Tuning a minibinder against an IclR family regulator

The starting design is a 66-residue minibinder aimed at an IclR family transcriptional regulator from Micrococcales.

Target: MANPAPPGRTTRRPGTTAAPKLPAAPGGAATPQAASVTSRALALLGTFDTEHSVQSLSSMARRAGLPVATAHRLAGDLVAWGGLEKLNGEYRVGQRIWRLGLLAPAQQNIAEVAAPFMQDVLFVTHNVVNLFILDGEEVLLVERMSGTGAGQPFRRVGARLPLHVSAAGKIMLAYGAKDLFSSAVQRLEPHTPRTITNPGLLAAEIERVRANGYATTEEEAGPDNYGLAVPVFLPNKQVVAALGIVTRGRPAPVGSVVPVLNIASRGIARRLGVEHLPR

Starting binder: MFRRRRSSEERRELARYLLELAERMAERFMRRFRRRGSRNPLAEVLEEFRYMFDDDDMRILEEAAR

Predicted starting complex, target first:
């Protein structure tokens, strides 16, 4: 109909078509209302993290950038599917997501491969040992080992950290995809007075990481938190993880600890090559 | 750069770490392969796992093992 804007294809729900460009839900960030219904539902799931393992509807809506009425409908669909569980008026990640997560072979496999080498580092150095992988624009803690006297952990398995505040994040910036740095500098949020928030200073730090082969942090993610990390490479030289330790009160002596981390990292890398051979 | 300025305390600490690490690897290797009667189990472990150690690590470990 040349002249008609007839309501016939009345675009009741044009927002569900693929008109707007939609990002993947990277660690809980959400796009505006123009996103597809699927993307918005996934954004609700993406609002959960170790700090927000149980949330109200209003918290999920705010964190997803969605109107509460929209979040209510989508949360209901997710509950029906099993992606969320509603308990006493609050929401948590549903068991169906957990079961699907168990099928993700990369995360499960690297933690299992790394475990004996991480135990060696723990036994020898008496430091808390962490294994991180890159997950979108953050690092994800996938394994943590500590002795009985370590005290309260700074982070639990499943925690995410920005790249600029963690030793593991600096490893990923140094050895990972080139566009990671561009993304990281868009949000250099200060976590402490020592957090690097200047893009030029971060670039210089990352060049030092490349030159040294290890990364450190000194109270950059939180008070009293000192990190040290080295890369874990696949045989093809692709970085797939960061192996590190964390200490309280003082930085680890790099001259004695970095060689131990590198020994463990090379052991992990060899095992990953054997266990990840194509069929 | 860590190789530049290792203090004498760091070197002694690294030597201790490398010995302990080599001993743990030797124990796991011998249990897994059920080797007995080895005349030099540390040497067999280092031959199997040498790729994990760089030349500086090996120098320090060998000095500490004497």
């Amino acid at each position: 109909m040349a002249n008609p804007a007839p309501p016939g294809r009345t675009t009741r729900r044009p927002g569900t078509t693929a008109a707007p460009k939609l990002p993947a839900a990277p660690g809980g960030a959400a796009t505006p209302q123009a996103a597809s219904v699927t993307s918005r539902a996934l954004a609700l799931l993406g609002t959960f993290d170790t700090e927000h393992s149980v949330q109200s509807l209003s918290s999920m809506a705010r964190r997803a950038g969605l109107p509460v009425a929209t979040a209510h409908r989508l949360a209901g669909d997710l509950v029906a599917w099993g992606g969320l569980e509603k308990l006493n008026g609050e929401y948590r990640v549903g068991q169906r997501i957990w079961r699907l997560g168990l099928l993700a072979p990369a995360q499960q496999n690297i933690a299992e491969v790394a475990a004996p080498f991480m135990q060696d580092v723990l036994f020898v150095t008496h430091n808390v040992v962490n294994l991180f992988i890159l997950d979108g624009e953050e690092v994800l803690l996938v394994e943590r080992m500590s002795g009985t006297g370590a005290g309260q952990p700074f982070r639990r398995v499943g925690a995410r950290l920005p790249l600029h505040v963690s030793a593991a994040g600096k490893i990923m910036l140094a050895y990972g995809a080139k566009d990671l740095f561009s993304s990281a500098v868009q949000r250099l949020e200060p976590h402490t007075p020592r957090t690097i928030t200047n893009p030029g200073l971060l670039a210089a730090e990352i060049e030092r990481v490349r030159a040294n082969g290890y990364a450190t942090t000194e109270e950059e993610a939180g008070p009293d938190n000192y990190g040290l990390a080295v890369p874990v490479f696949l045989p093809n030289k692709q970085v797939v993880a960061a192996l590190g330790i964390v200490t309280r009160g003082r930085p680890a002596p790099v001259g004695s600890v970095v060689p131990v981390l590198n020994i463990a990292s090379r052991g992990i890398a060899r095992r990953l090559g054997v266990e990840h051979l194509p069929r | 750069m860590f190789r530049r300025r290792r203090s004498s305390e760091e070197r002694r600490e690294l030597a201790r770490y490398l010995l302990e690490l080599a001993e743990r690897m030797a124990e796991r290797f011998m249990r897994r392969f059920r080797r007995r009667g080895s005349r030099n189990p540390l040497a067999e472990v280092l031959e199997e796992f040498r790729y994990m150690f760089d030349d500086d690590d090996m120098r320090i470990l060998e000095e500490a093992a004497r």

The binder's first helix runs from the target's Gly255 and Ser256, past Val124 and Ile263, to Asp120. Its second helix sits by the target's Phe117 and Gly267, and its third forms a salt bridge with the target's Arg266. All structures and binding outcomes here are predictions from modeled interfaces, not measurements.

Each variant adds one binder mutation to the best design so far and is compared with that design.

1. Q: Binder Tyr17, in the first helix, rests against the target's Val124, Thr125, Ser256 and Val260. Is mutating tyrosine 17 to leucine predicted to be enhancing, neutral or detrimental for affinity? A: Detrimental, so Tyr17 stays. Leucine keeps the other contacts but misses Thr125, and binder Glu10 and Glu13 lose their hydrogen bonds to the target. The long aromatic side chain probably helps seat this end of the helix.

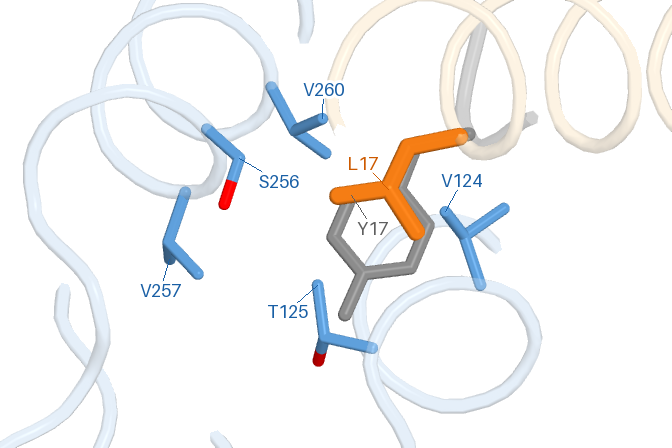
Tyrosine 17 to leucine near Val124, Thr125, Ser256 and Val260, with the old side chain gray, the new one orange and target residues blue. The close-ups each come from a single predicted structure, whose polar contacts are dashed; the text follows the consensus of the predictions, so the two can differ.

2. Q: Further along that helix, Arg24 touches the target's Phe123 and forms a salt bridge with its Asp120. Would arginine 24 to isoleucine be a gain or a loss for predicted binding? A: A gain, and Ile24 is carried forward. Isoleucine gives up the salt bridge but still touches both residues. A compact hydrophobic group may suit Phe123 better, especially with binder Arg28 already available to pair with Asp120.

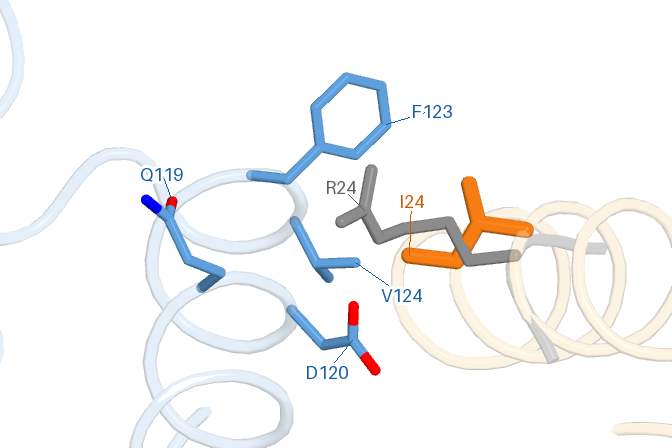
Arginine 24 to isoleucine, with the target's Asp120, Phe123 and Val124.

3. Q: Glu13, in the binder's first helix, hydrogen-bonds to the target's Ser256. Does glutamate 13 to arginine make the modeled association less stable? A: Yes, and the variant is set aside. Arginine touches the target's Pro253 and Ser256 without the hydrogen bond, while binder Glu10 loses its packing against Pro253 and Gly255. The reversed charge or added length could be responsible.

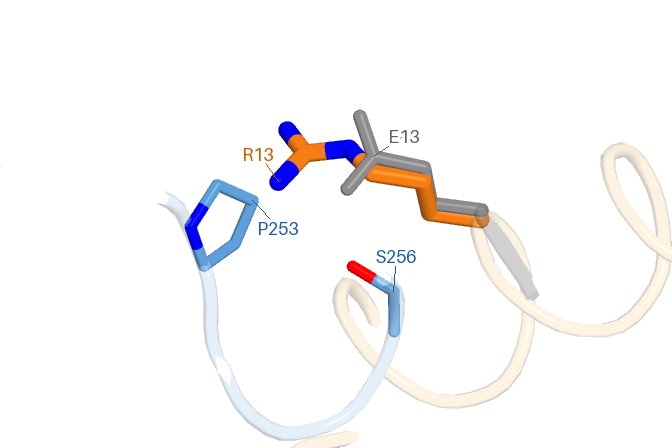
Glutamate 13 to arginine beside the target's Pro253 and Ser256.

4. Q: Arg32, late in the first helix, starts out near the target's Arg271 but has no consistent contact in the best design so far. True or false: arginine 32 to glutamate leaves predicted binding about equal? A: False; the variant is predicted to bind better, and Glu32 joins Ile24. Glutamate forms a salt bridge with Arg271, and binder Met25 now settles against the target's Phe117, Asp120 and Ile263. Pairing opposite charges probably draws this stretch of helix closer.

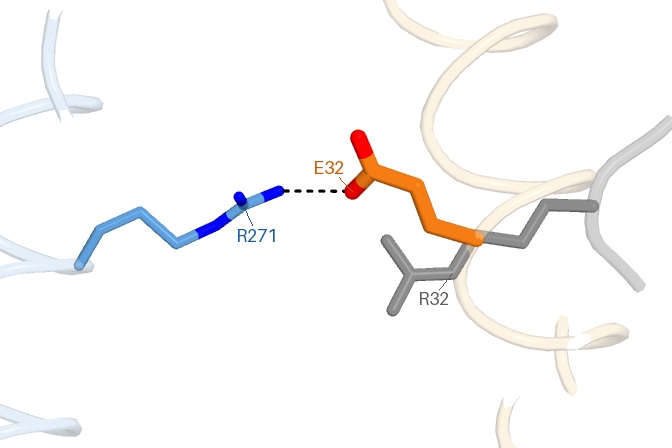
Arginine 32 to glutamate, with the target's Arg271.

5. Q: Met52, in the binder's second helix, lies against the target's Phe117, Ile263 and Gly267, and its backbone hydrogen-bonds to Arg266. In what direction, if any, would methionine 52 to leucine move predicted binding? A: Sharply downward, so Met52 stays. The binder shifts, putting leucine by the target's Pro259 and Asn262, and binder Ile24 and Met25 lose contacts too. Leucine is similarly hydrophobic, so its shorter, branched shape is the likely problem.

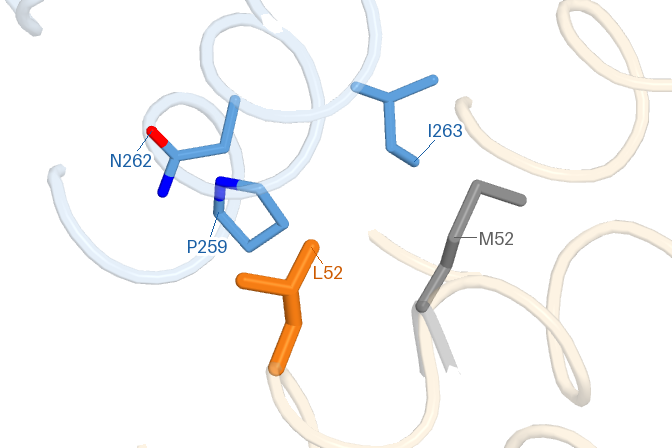
Methionine 52 to leucine near the target's Pro259, Asn262 and Ile263, with the old binder laid onto the new pose.

6. Q: Binder Glu32 now pairs with the target's Arg271. Going by predicted binding, is glutamate 32 to lysine one to keep or toss? A: Toss; predicted binding worsens greatly. Lysine finds no lasting partner, and binder Met25 comes away from the target's Phe117, Asp120 and Ile263. With both arginine and lysine trailing glutamate, the charge at this position appears to matter.

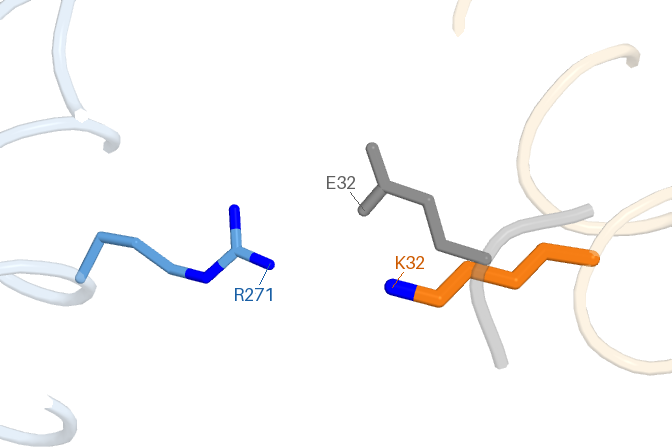
Glutamate 32 to lysine, with the target's Arg271.

7. Q: Binder Glu13 still hydrogen-bonds to the target's Ser256. With Glu32 now present, is the predicted effect of glutamate 13 to arginine enhancing, neutral or detrimental? A: Strongly detrimental, so Glu13 remains. This time the variant has no reliable modeled placement, leaving no contacts to interpret. Arginine fares poorly in both backgrounds, which suggests a local mismatch that Glu32 cannot offset.

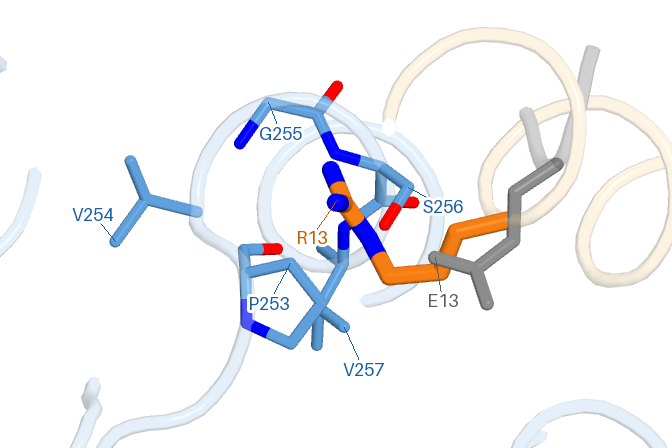
Glutamate 13 to arginine near the target's Pro253 through Val257, with the variant laid onto the earlier design's pose.

8. Q: Met25, in the binder's first helix, nestles against the target's Phe117, Asp120 and Ile263. Would methionine 25 to arginine be a predicted gain or loss for binding? A: A large loss, and Met25 is retained. How this variant would sit is uncertain. Arginine could in principle pair with Asp120, but pushing its charge against Phe117 and Ile263 probably costs more than that would return.

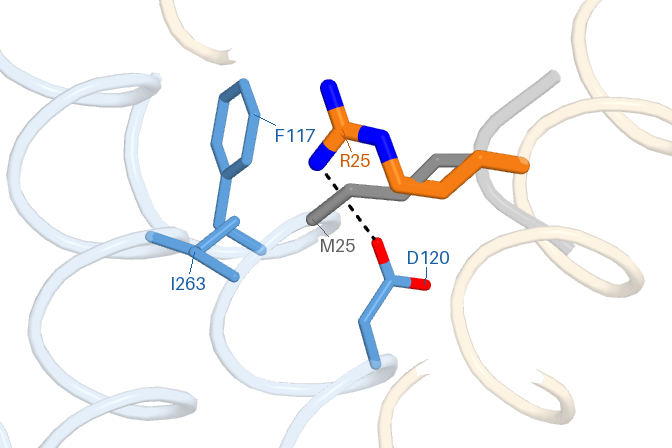
Methionine 25 to arginine, with the target's Phe117, Asp120 and Ile263.

9. Q: One turn on, binder Arg28 touches the target's Pro116 and forms a salt bridge with Asp120, while lying near the like-charged Arg271. Does arginine 28 to leucine make the predicted complex less stable? A: Yes, much less, so Arg28 stays. No dependable binding arrangement emerges. With position 24 already an isoleucine, this mutation removes the remaining salt bridge to Asp120, which plausibly outweighs any relief from repulsion.

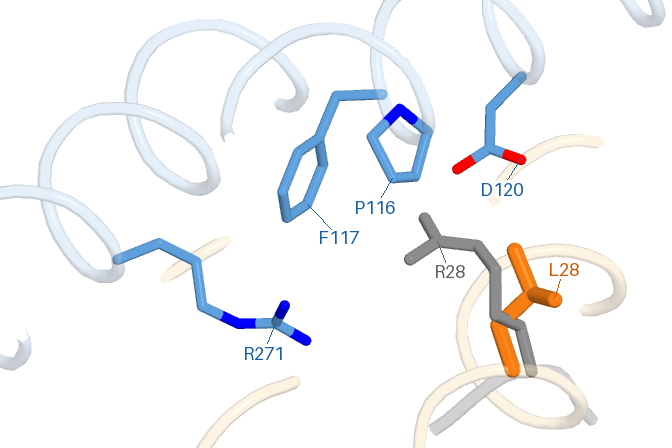
Arginine 28 to leucine near the target's Pro116, Phe117, Asp120 and Arg271, with the variant laid onto the earlier design's pose.

10. Q: Back in the second helix, binder Met52 contacts the target's Phe117, Ile263, Arg266 and Gly267. True or false: the methionine 52 to tyrosine variant is expected to bind about as well as the best design so far? A: False; it is predicted to bind worse and is dropped. Tyrosine keeps the backbone hydrogen bond and reaches the target's Arg270 but loses Ile263, while binder Met25 slips off Phe117 and Asp120. Together with leucine, this suggests the site suits a slim, flexible chain.

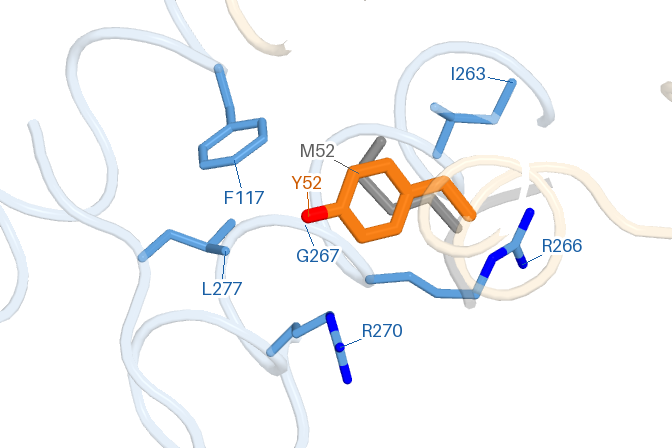
Methionine 52 to tyrosine among the target's Phe117, Ile263, Arg266, Gly267 and Arg270.

11. Q: Next door, binder Tyr51 leans on the target's Arg266 and Arg270. Which way, if any, would tyrosine 51 to arginine move modeled binding? A: It stays about where it was, and Tyr51 is kept. The new arginine loses Arg266 but still touches Arg270, despite their like charges. The position may be exposed enough for water to soften the repulsion.

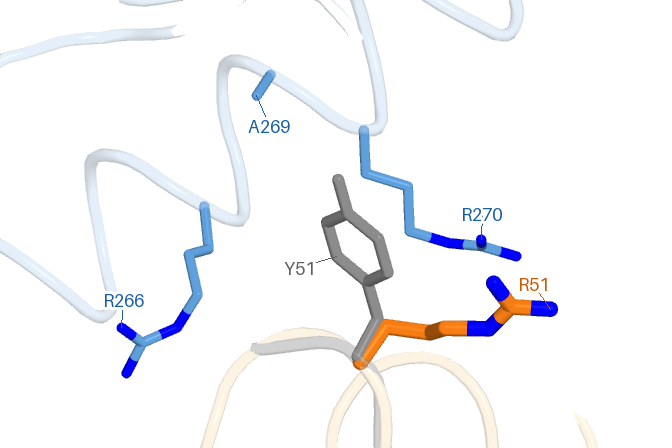
Tyrosine 51 to arginine by the target's Arg266, Ala269 and Arg270.

12. Q: Binder Glu13 reaches the target's Ser256 with a hydrogen bond. Keep or toss glutamate 13 to aspartate, on predicted binding? A: Either, since predicted binding is essentially unaffected; the design continues with Glu13. The shorter aspartate only grazes Ser256. The hydrogen bond therefore looks dispensable, at least while the negative charge remains.

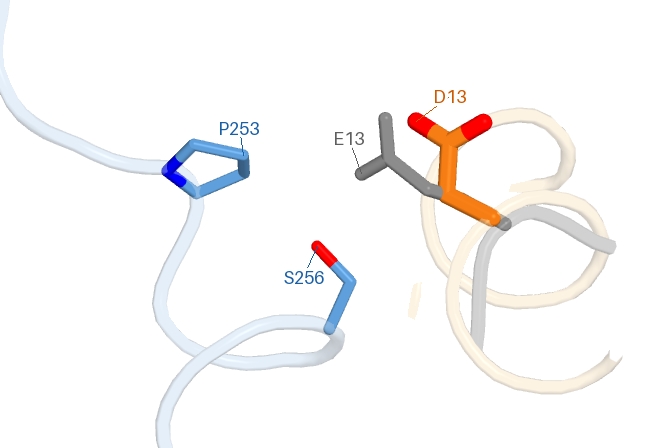
Glutamate 13 to aspartate beside the target's Pro253 and Ser256.

13. Q: Binder Tyr51 lies across the target's Arg266 and Arg270. Is tyrosine 51 to tryptophan enhancing, neutral or detrimental for computed affinity? A: Neutral, so Tyr51 stays. Tryptophan touches only Arg270. Quite different large side chains perform alike here, suggesting that this position asks for little specific chemistry.

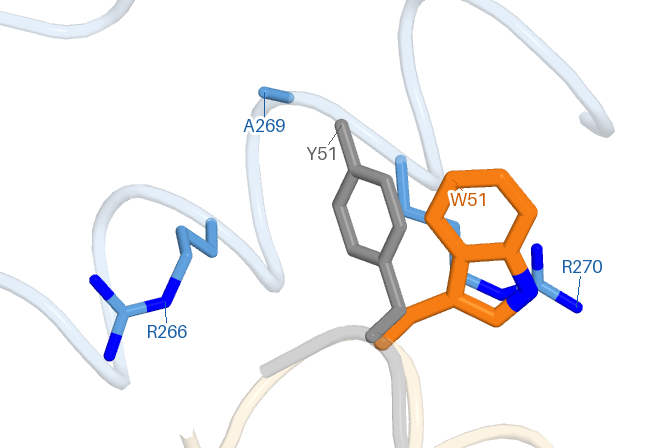
Tyrosine 51 to tryptophan by the target's Arg266, Ala269 and Arg270.

14. Q: Binder Glu13 both touches and hydrogen-bonds to the target's Ser256. Would glutamate 13 to glutamine be a gain or a loss for predicted binding? A: A large loss, and it is not adopted. Glutamine preserves both interactions, yet binder Ile24 loses the target's Asp120, and Met25 loses Phe117 and Asp120. Across the variants at position 13, negative charge seems to be what counts, though the local contacts do not explain why.

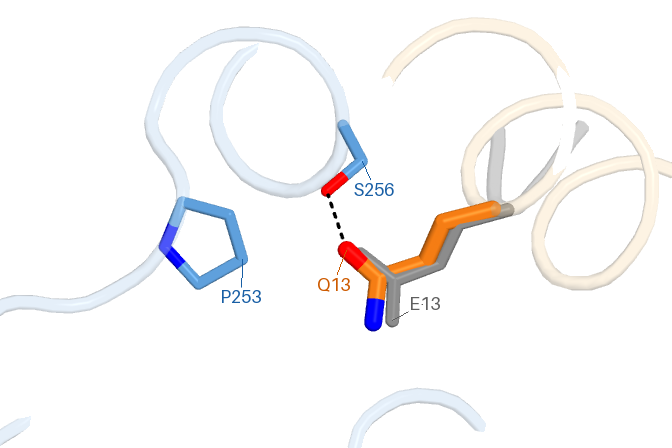
Glutamate 13 to glutamine beside the target's Pro253 and Ser256.

15. Q: Leu21, midway along the binder's first helix, fits against the target's Asp120, Val124, Val260 and Ile263. Does leucine 21 to arginine make the modeled association less stable? A: Yes, far less, so Leu21 remains. The variant cannot be placed on the target with confidence. As at position 25, the likely difficulty is burying a long, charged side chain in a mostly hydrophobic patch.

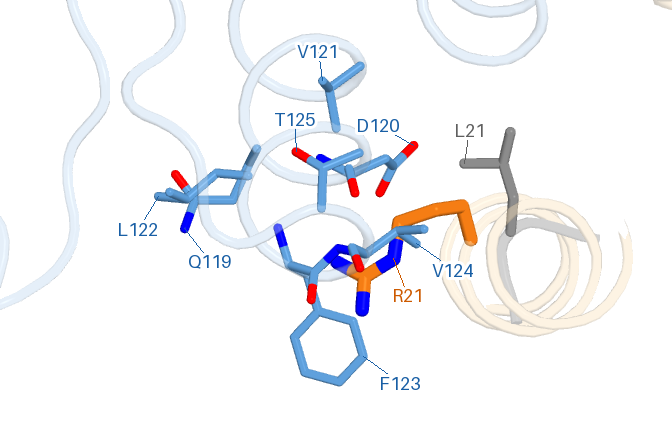
Leucine 21 to arginine near the target's Gln119 through Thr125, with the variant laid onto the earlier design's pose.

16. Q: Phe53, in the loop after the binder's second helix, touches the target's Ile263. True or false: phenylalanine 53 to methionine leaves predicted binding about equal? A: False; predicted binding is far worse, and Phe53 stays. Methionine makes no stable contact and the interface rearranges. Binder Phe49 moves onto Ile263, Tyr51 hydrogen-bonds to the target's Arg266 and Met52 meets its Pro259, while binder Ile24 and Met25 lose contacts. The rigid ring may help hold the binder in register.

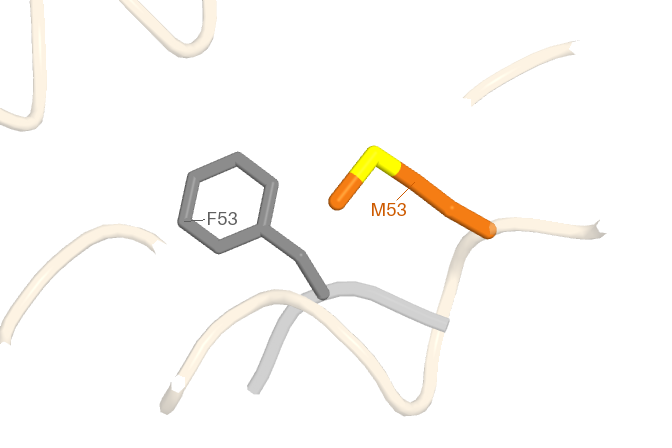
Phenylalanine 53 to methionine, with the old binder laid onto the new pose and no target residue close enough to draw.

The best design overall comes from variant 4, combining arginine 24 to isoleucine with arginine 32 to glutamate. Its interface is modeled with confidence, and it is predicted to bind far better than the start.

Final binder: MFRRRRSSEERRELARYLLELAEIMAERFMREFRRRGSRNPLAEVLEEFRYMFDDDDMRILEEAAR

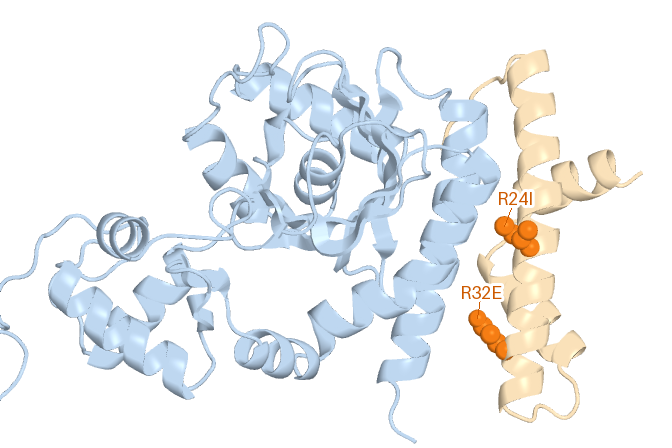
The final complex, with the target pale blue, the binder pale orange and side chains that differ from the start as orange spheres.

What does this target want? The predictions favor a hydrophobic center over its Phe117, Phe123, Val124, Val260 and Ile263. The binder supplies that with aromatic rings at Tyr17 and Phe53, compact aliphatic groups at Leu21 and Ile24, and flexible chains at Met25 and Met52.

Around that center, the predictions favor well-placed charges: binder Arg28 facing the target's Asp120, binder Glu32 facing its Arg271, and an acid at binder position 13. Binder Glu48, Asp54 and Asp57 also pair with the target's Arg266 or Arg270, though none was varied. Position 51 tolerates both substitutions tried.

The predictions argue against arginine at binder positions 21, 24 and 25, positive charge at 32, and losing the charge at 13 or 28. They also discourage leucine at 17, leucine or tyrosine at 52, and methionine at 53, where shape seems to matter as much as hydrophobicity.